# Fitting a nanobody to 7,8-dihydroneopterin aldolase

How does a binder cover a surface where greasy side chains lie among charges and exposed backbone? Burying hydrocarbon is favourable, but a polar group stripped of water needs a new partner. That is the problem at this site on bacterial 7,8-dihydroneopterin aldolase, an enzyme of folate synthesis.

The target sequence: MTDRLLLDDVRFYGQHGVTPAEREVGAWYSVDAELGIDLSAACVSDDLAATIDYHRVAQRIVEIGTGPPVNLIERLAGMIAESLLREFPARDVRVRVRKLTPPLGFIGTPGVELMRTR

The starting nanobody: QVQLVESGGGLVQAGGSLRLSCAASGNIRNILTRGWYRQTPGSQRELVATIHYYRFLPAGNTNYVDSVKGRFTISGDNAKNTVYLQMSSLKPEDTAVYYCNLIQPDPTTLDVTHYWGQGTQVTVSS

In silico complex, binder last:
């Protein structure tokens, strides 16, 4: 099965990081998500019940991203991937989290990408 | 140009309650995150509580430092750039200067502007 639901560039401001100073400053984050699901029925029926509601996926990503701070973007990506697999009828997910920084940093957009299967 | 005014601090006995208020002067747009921090002399400023607003989240998403969970409640009036902290079951270790923080992040430029109040003293006697 190769069908995927895509959400790109879901953004939230979060106060994640290892140090108190880093957490106080905060940053924008961008999340891309791909959810593996058979879309054949939805392509014909035009029925929301035959697919995953991407508004709910985006909402869930933002809820997690604006929840309790974590130290690492790896942890954030893991929490998002785990929740999307558990809460939506996807066979697999691919989650990429990027920490967006203003142009003055040493690194433009550090990020992690995780893949998880049911 | 934007000024934050905290109020509601003071002296209270252990077990008591206080309500802190913070209001922004002027009309600032796109305030997504509001919070309260506290600081004791000689220590780094500590996050106490935050509330995050996003247009497709019907209510603000709240976070608290573990030491205040169940005792403090952050709230705000999204339309008025205000934030409140209801403090209950106060302990002597809650004694600190409390600072209001409003955060105006811009998703296009990635700039994040912080607005800070001058602080209000909370003193909890044993």
């Amino acid at each position: 099965m190769t069908d995927r639901l895509l959400l790109d560039d879901v953004r939230f401001y979060g106060q994640h990081g290892v140090t108190p100073a880093e957490r106080e400053v905060g940053a924008w984050y961008s999340v891309d998500a791909e959810l593996g699901i058979d879309l054949s029925a939805a392509c014909v029926s035009d029925d929301l019940a035959a697919t995953i509601d991407y508004h709910r996926v985006a909402q869930r990503i933002v809820e997690i991203g604006t929840g309790p701070p974590v130290n690492l973007i790896e942890r954030l990506a893991g929490m998002i991937a785990e929740s999307l697999l558990r809460e939506f009828p996807a066979r697999d997910v691919r989650v990429r989290v990027r920490k967006l920084t203003p142009p003055l940093g040493f690194i433009g957009t550090p990020g992690v990408e995780l893949m998880r299967t049911r | 140009q934007v000024q934050l005014v905290e109020s509601g601090g003071g002296l209270v006995q252990a077990g008591g309650s206080l309500r802190l208020s913070c209001a922004a002067s002027g009309n600032i747009r796109n305030i997504l995150t509001r919070g309260w921090y506290r600081q004791t002399p000689g220590s780094q400023r500590e996050l106490v509580a935050t509330i995050h607003y996003y247009r497709f989240l019907p209510a603000g998403n709240t976070n608290y430092v573990d030491s205040v969970k169940g005792r403090f409640t952050i709230s705000g009036d999204n339309a008025k750039n205000t934030v409140y902290l209801q403090m209950s079951s106060l302990k002597p270790e809650d004694t600190a200067v409390y600072y209001c923080n409003l955060i105006q992040p811009d998703p296009t430029t990635l700039d994040v502007t912080h607005y800070w109040g001058q602080g209000t003293q909370v003193t909890v006697s044993s």

Numbering runs sequentially along each chain rather than by an antibody scheme. Every structure and binding effect here is computed, with nothing measured. Each step mutates the best design so far, called the reference.

## CDR2 and the target helix

Step 1 is F56->L. The binder's F56 lies against target Q59 and V62, and its backbone hydrogen-bonds to Q59. Is predicted binding better afterwards, or not?

Result: Not better; about unchanged, so F56 stays. Leucine keeps the hydrogen bond and touches target A58 and Q59, suggesting that the ring is dispensable.

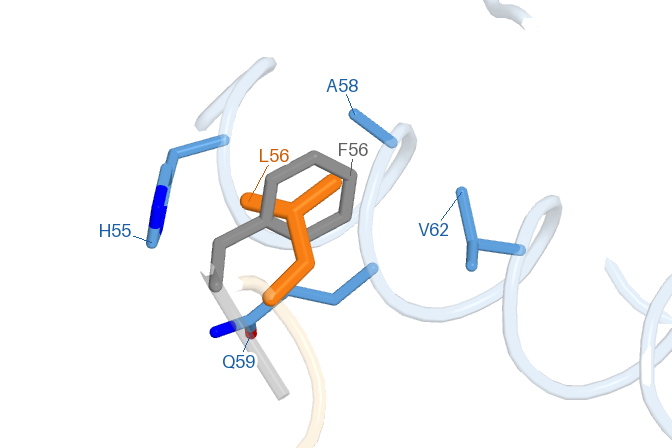
F56->L beside target H55, A58, Q59 and V62, with the old side chain gray, the new one orange and target residues blue. Throughout, dashed lines are the polar contacts of just the one model drawn; only those that persist from model to model count as bonds in the text.

Step 2, H52->N, replaces a histidine resting on target T66. Should this variant bind less or more avidly than the reference?

Result: Less avidly, by prediction. N52 still touches target T66 and hydrogen-bonds to its backbone, but binder N61 loses its own bond to that backbone. The new bond may merely displace an old one, and an added contact between binder N63 and target P69 does not rescue the variant.

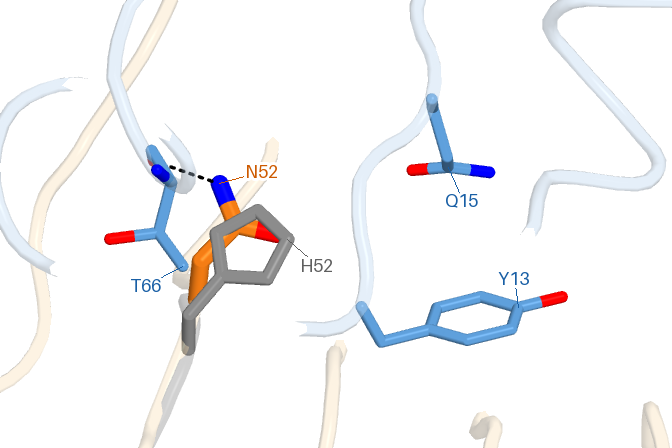
H52->N with target Y13, Q15 and T66.

## The strands and the helix face

Step 3 is D106->A in CDR3, where the aspartate's backbone hydrogen-bonds to target W28. Would you label it gain, loss or neutral?

Result: A large predicted loss, with no reliable placement of the binder. Alanine could make the same backbone bond, so that contact does not explain it. Perhaps aspartate helps shape the loop.

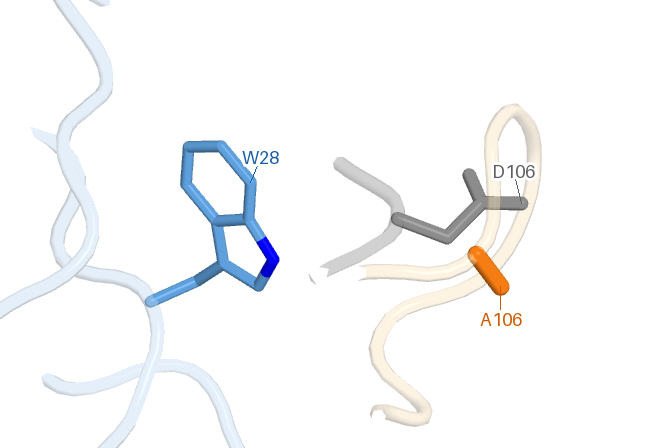
D106->A overlaid on the reference pose, beside target W28.

Step 4, L57->A, shortens a CDR2 leucine lying across Q59, V62 and E63 of the target helix. What's the verdict?

Result: Unfavourable, with weaker predicted binding and an uncertain pose. A methyl group probably cannot cover the surface that leucine buries.

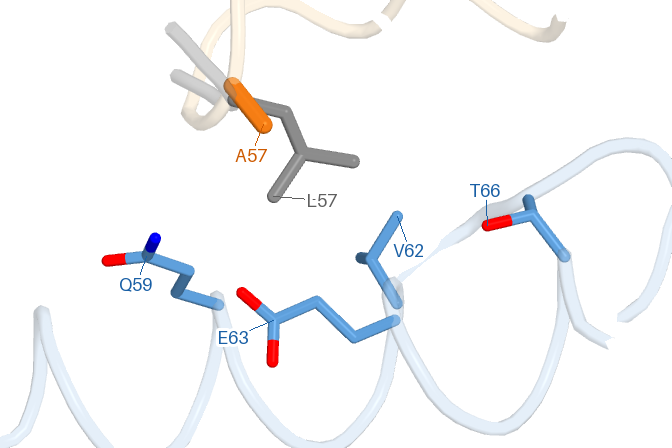
L57->A with target Q59, V62, E63 and T66.

Step 5 is I103->T, at a CDR3 residue that leans on target Y13. Would it bind better or worse?

Result: Worse than the reference, as modelled. Threonine still reaches Y13, but being smaller and more polar, it is likely a poorer partner for the ring.

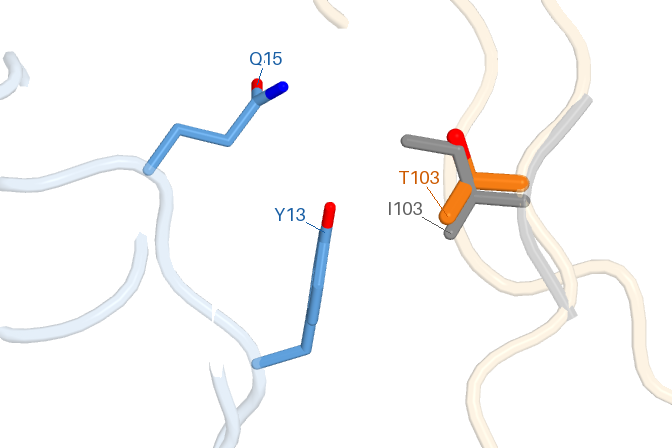
I103->T with target Y13 and Q15.

Step 6, L57->Q, returns to the leucine over target Q59, V62 and E63. Does the binder now hold on more or less avidly?

Result: Far less avidly, it seems from the prediction, and no dependable pose emerges. Glutamine has the length that alanine lacks, so the position appears to need nonpolar character as well as reach.

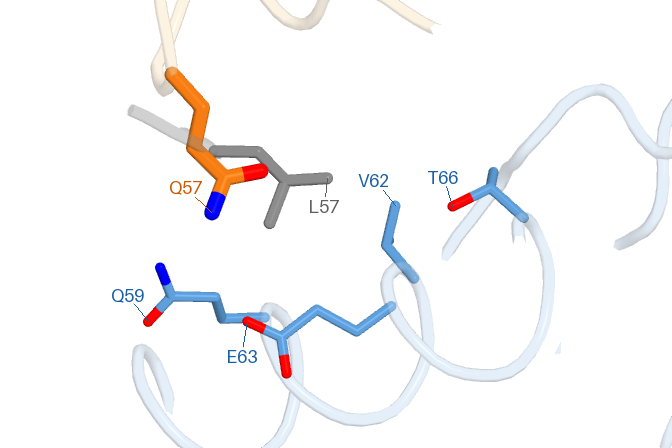
L57->Q overlaid on the reference pose, with target Q59, V62, E63 and T66.

Step 7 is Y54->H in CDR2. The tyrosine touches target F12, V62 and T66 and hydrogen-bonds to the backbone of Y13. Is binding expected to be better, or not?

Result: Better, yes, by a large predicted margin, and this becomes the reference. H54 keeps target F12 and V62 and bonds instead to the backbone of R11. Binder H52 now reaches target Q15, and binder F56 reaches target A58. The smaller ring may let CDR2 settle between strand and helix while still satisfying a backbone group.

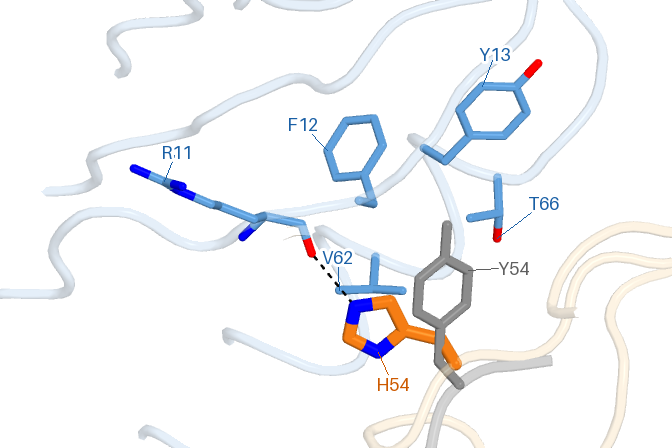
Y54->H among target R11, F12, Y13, V62 and T66.

## Around the rim

Step 8, T108->V, alters a CDR3 residue with no lasting target contact. Can you say whether it binds less or more avidly than the reference?

Result: About equally avidly, as computed, so T108 stays. Valine also finds no steady partner, which may be why trading hydroxyl for methyl matters little.

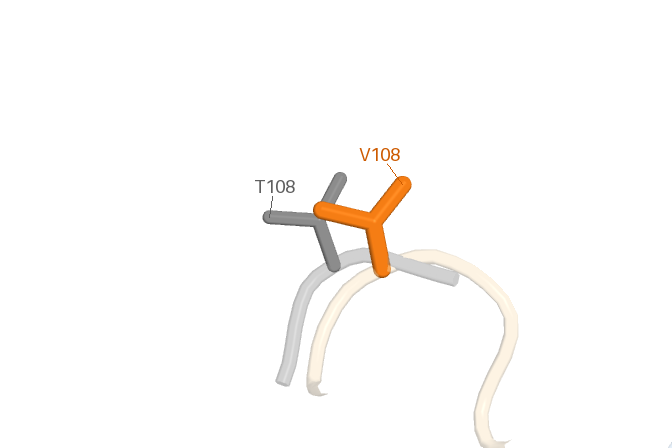
T108->V, with no target residue near enough to draw.

Step 9 tries F56->L with H54 in place. The phenylalanine now touches target A58, Q59 and V62, with its backbone bonded to Q59. Gain, loss or neutral?

Result: A predicted gain, and L56 joins the reference. It retains the A58 contact and the Q59 bond, while binder Y37 loses a hydrogen bond to target Q15 and binder H52 leaves target Y13. These contacts do not explain the gain. Since the same mutation is neutral in step 1, its value apparently depends on H54.

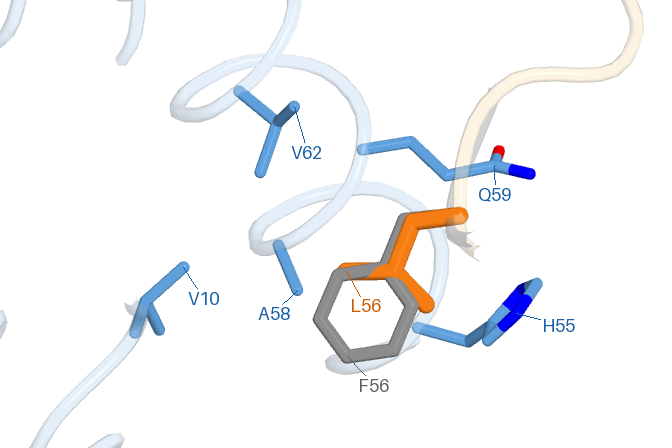
F56->L with target V10, H55, A58, Q59 and V62.

Step 10 is I31->V, at a CDR1 residue that makes no consistent contact with the target. What's the verdict here?

Result: Neutral. Predicted binding is essentially unchanged, and I31 stays. Valine is likewise unengaged, and although binder Y37 regains its bond to target Q15, no benefit shows.

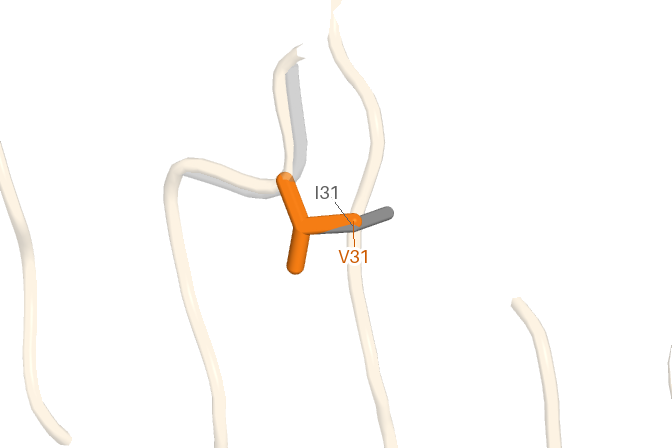
I31->V, with no target residue within drawing distance.

## CDR3 at the aromatic patch, CDR2 along the helix

Step 11, P105->A, replaces a CDR3 proline nestled against target Y13 and W28. Would it bind better or worse than the reference?

Result: Neither; the prediction is about the same, and P105 stays. Alanine only grazes W28. Binder D106 and P107 lose their backbone bonds to the target, and binder T33 leaves Y13. In exchange, binder L32 meets Y13, while target W28 gains a contact from binder V112 and a bond from the L110 backbone. The loops seem to compensate.

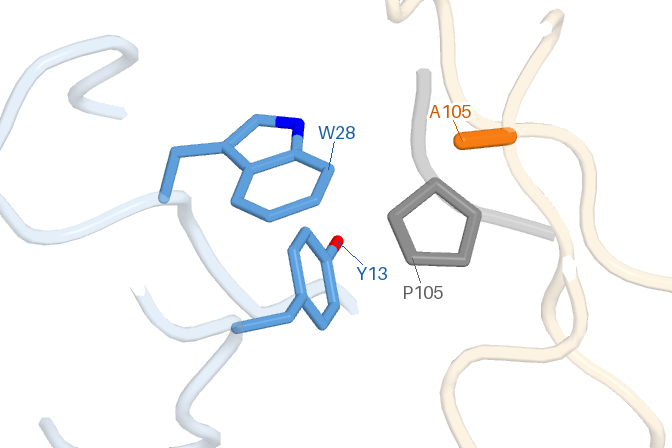
P105->A with target Y13 and W28.

Step 12 is R55->P, at a CDR2 arginine with no regular partner on the target. Afterwards, is binding more or less avid?

Result: Apparently neither; modelled binding looks unchanged, and R55 stays. Proline has no regular partner either, and the loop seems to tolerate both the stiffening and the lost charge.

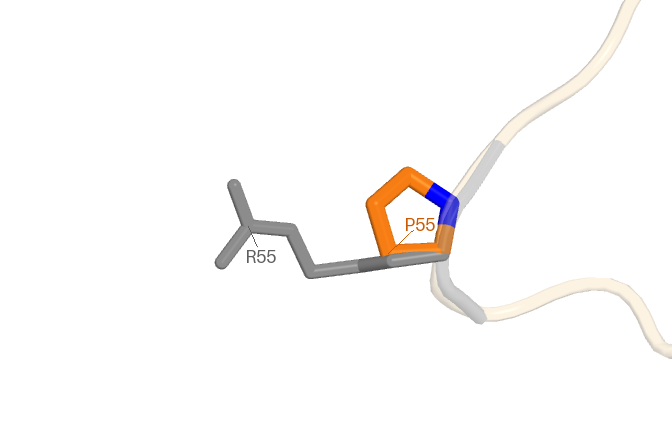
R55->P, with no target residue close enough to show.

Step 13, L110->G, removes a CDR3 side chain spanning target W28, L100, T101 and P102. Is predicted binding better, or not?

Result: Not better; roughly unchanged, so L110 stays. Glycine gives up those contacts. Target Y13 trades binder T33 and P105 for L32, target Q15 loses binder H52, and target W28 gains binder V112. Rearrangement may offset the loss: a residue can touch a broad surface without being essential.

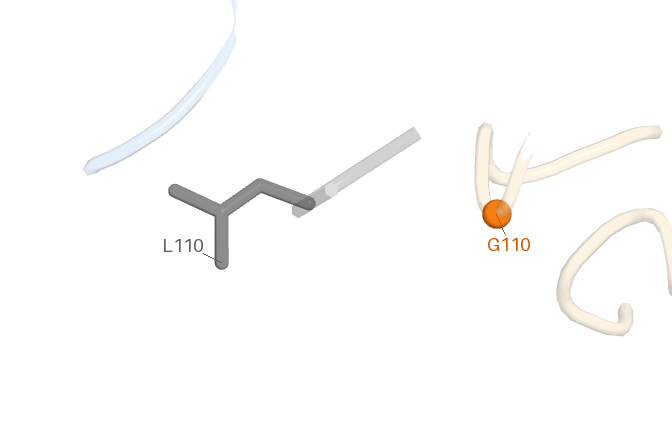
L110->G, with the earlier binder overlaid on the new pose and no target residue near enough to draw.

Step 14 is L57->F, where the leucine now covers target V62 and E63. Would you expect less or more avid binding than the reference?

Result: Less avid, the prediction says. F57 touches E63 but loses V62. The hydrogen bonds from binder L56 to target Q59 and from binder N61 to the target T66 backbone also go. The bulky ring probably nudges the loop off the helix.

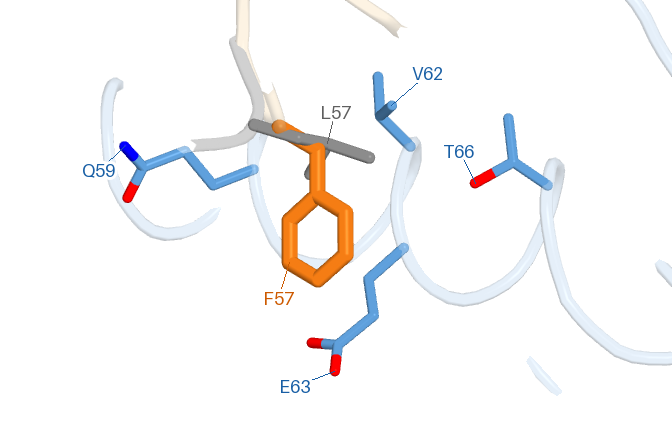
L57->F with target Q59, V62, E63 and T66.

Step 15, D111->I, replaces a CDR3 aspartate that just brushes target P102. Which label fits: gain, loss or neutral?

Result: Neutral for predicted binding, and D111 stays. Isoleucine finds no lasting contact, so its hydrocarbon probably buys nothing. Binder L32 reaches target Y13 and the binder's L110 backbone bonds to target W28, while binder T33 leaves Y13 and binder P105 leaves both rings.

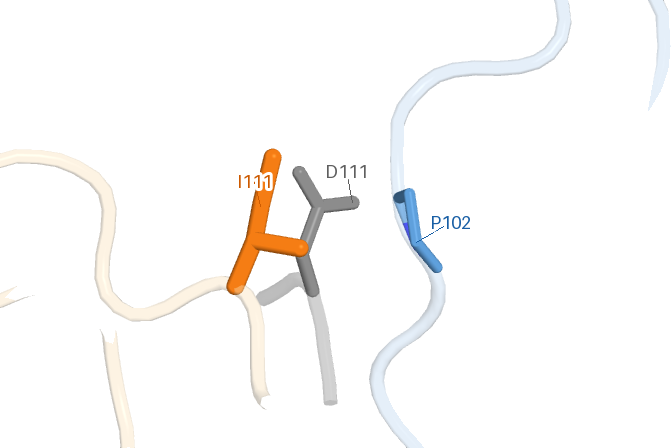
D111->I beside target P102.

Step 16 is L57->I, moving the branch point of the side chain over target V62 and E63. Better or worse than the reference?

Result: Neither; computed binding is about the same, and L57 stays. Isoleucine keeps both contacts, and binder L56 adds contacts with target H55 and Q59. Taken with alanine, glutamine and phenylalanine, this suggests a spot suited to a medium-sized aliphatic group.

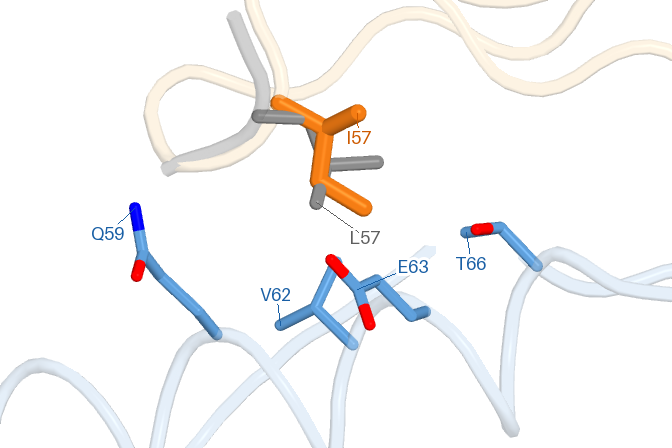
L57->I with target Q59, V62, E63 and T66.

## The whole interface

The best design carries Y54->H/F56->L and is predicted to bind far better than the start, with a confidently modelled interface.

Its sequence: QVQLVESGGGLVQAGGSLRLSCAASGNIRNILTRGWYRQTPGSQRELVATIHYHRLLPAGNTNYVDSVKGRFTISGDNAKNTVYLQMSSLKPEDTAVYYCNLIQPDPTTLDVTHYWGQGTQVTVSS

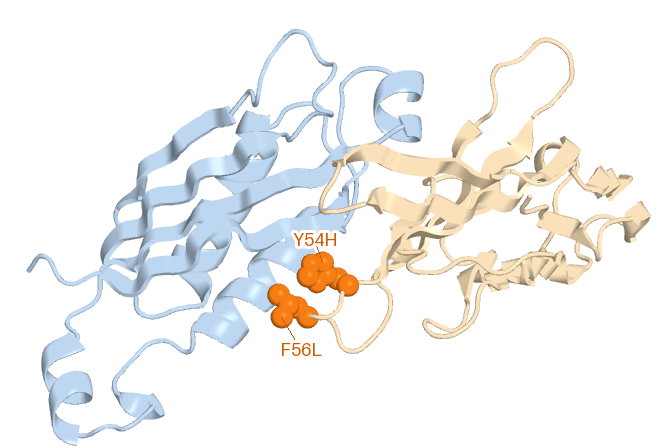
The final complex, with the target pale blue, the binder pale orange and the side chains of Y54->H/F56->L as orange spheres.

So what does this target want? In CDR2, the predictions favor histidine at 54, bonding to the target's R11 backbone, and with it leucine at 56. They favor leucine or isoleucine at 57 against target V62 and E63, and histidine over asparagine at 52. In CDR3, they favor nonpolar I103 against target Y13 and keeping D106.

The framework also makes contacts, though no step tests them: binder R45 forms a salt bridge with target E24, and binder N61 and N63 hydrogen-bond to backbone around the end of the target helix. Binder positions 31, 55, 105, 108, 110 and 111 each tolerate the single mutation tried, without predicted gain. The changes to avoid, by these predictions, are a tiny, polar or aromatic residue at 57, asparagine at 52, threonine at 103 and alanine at 106.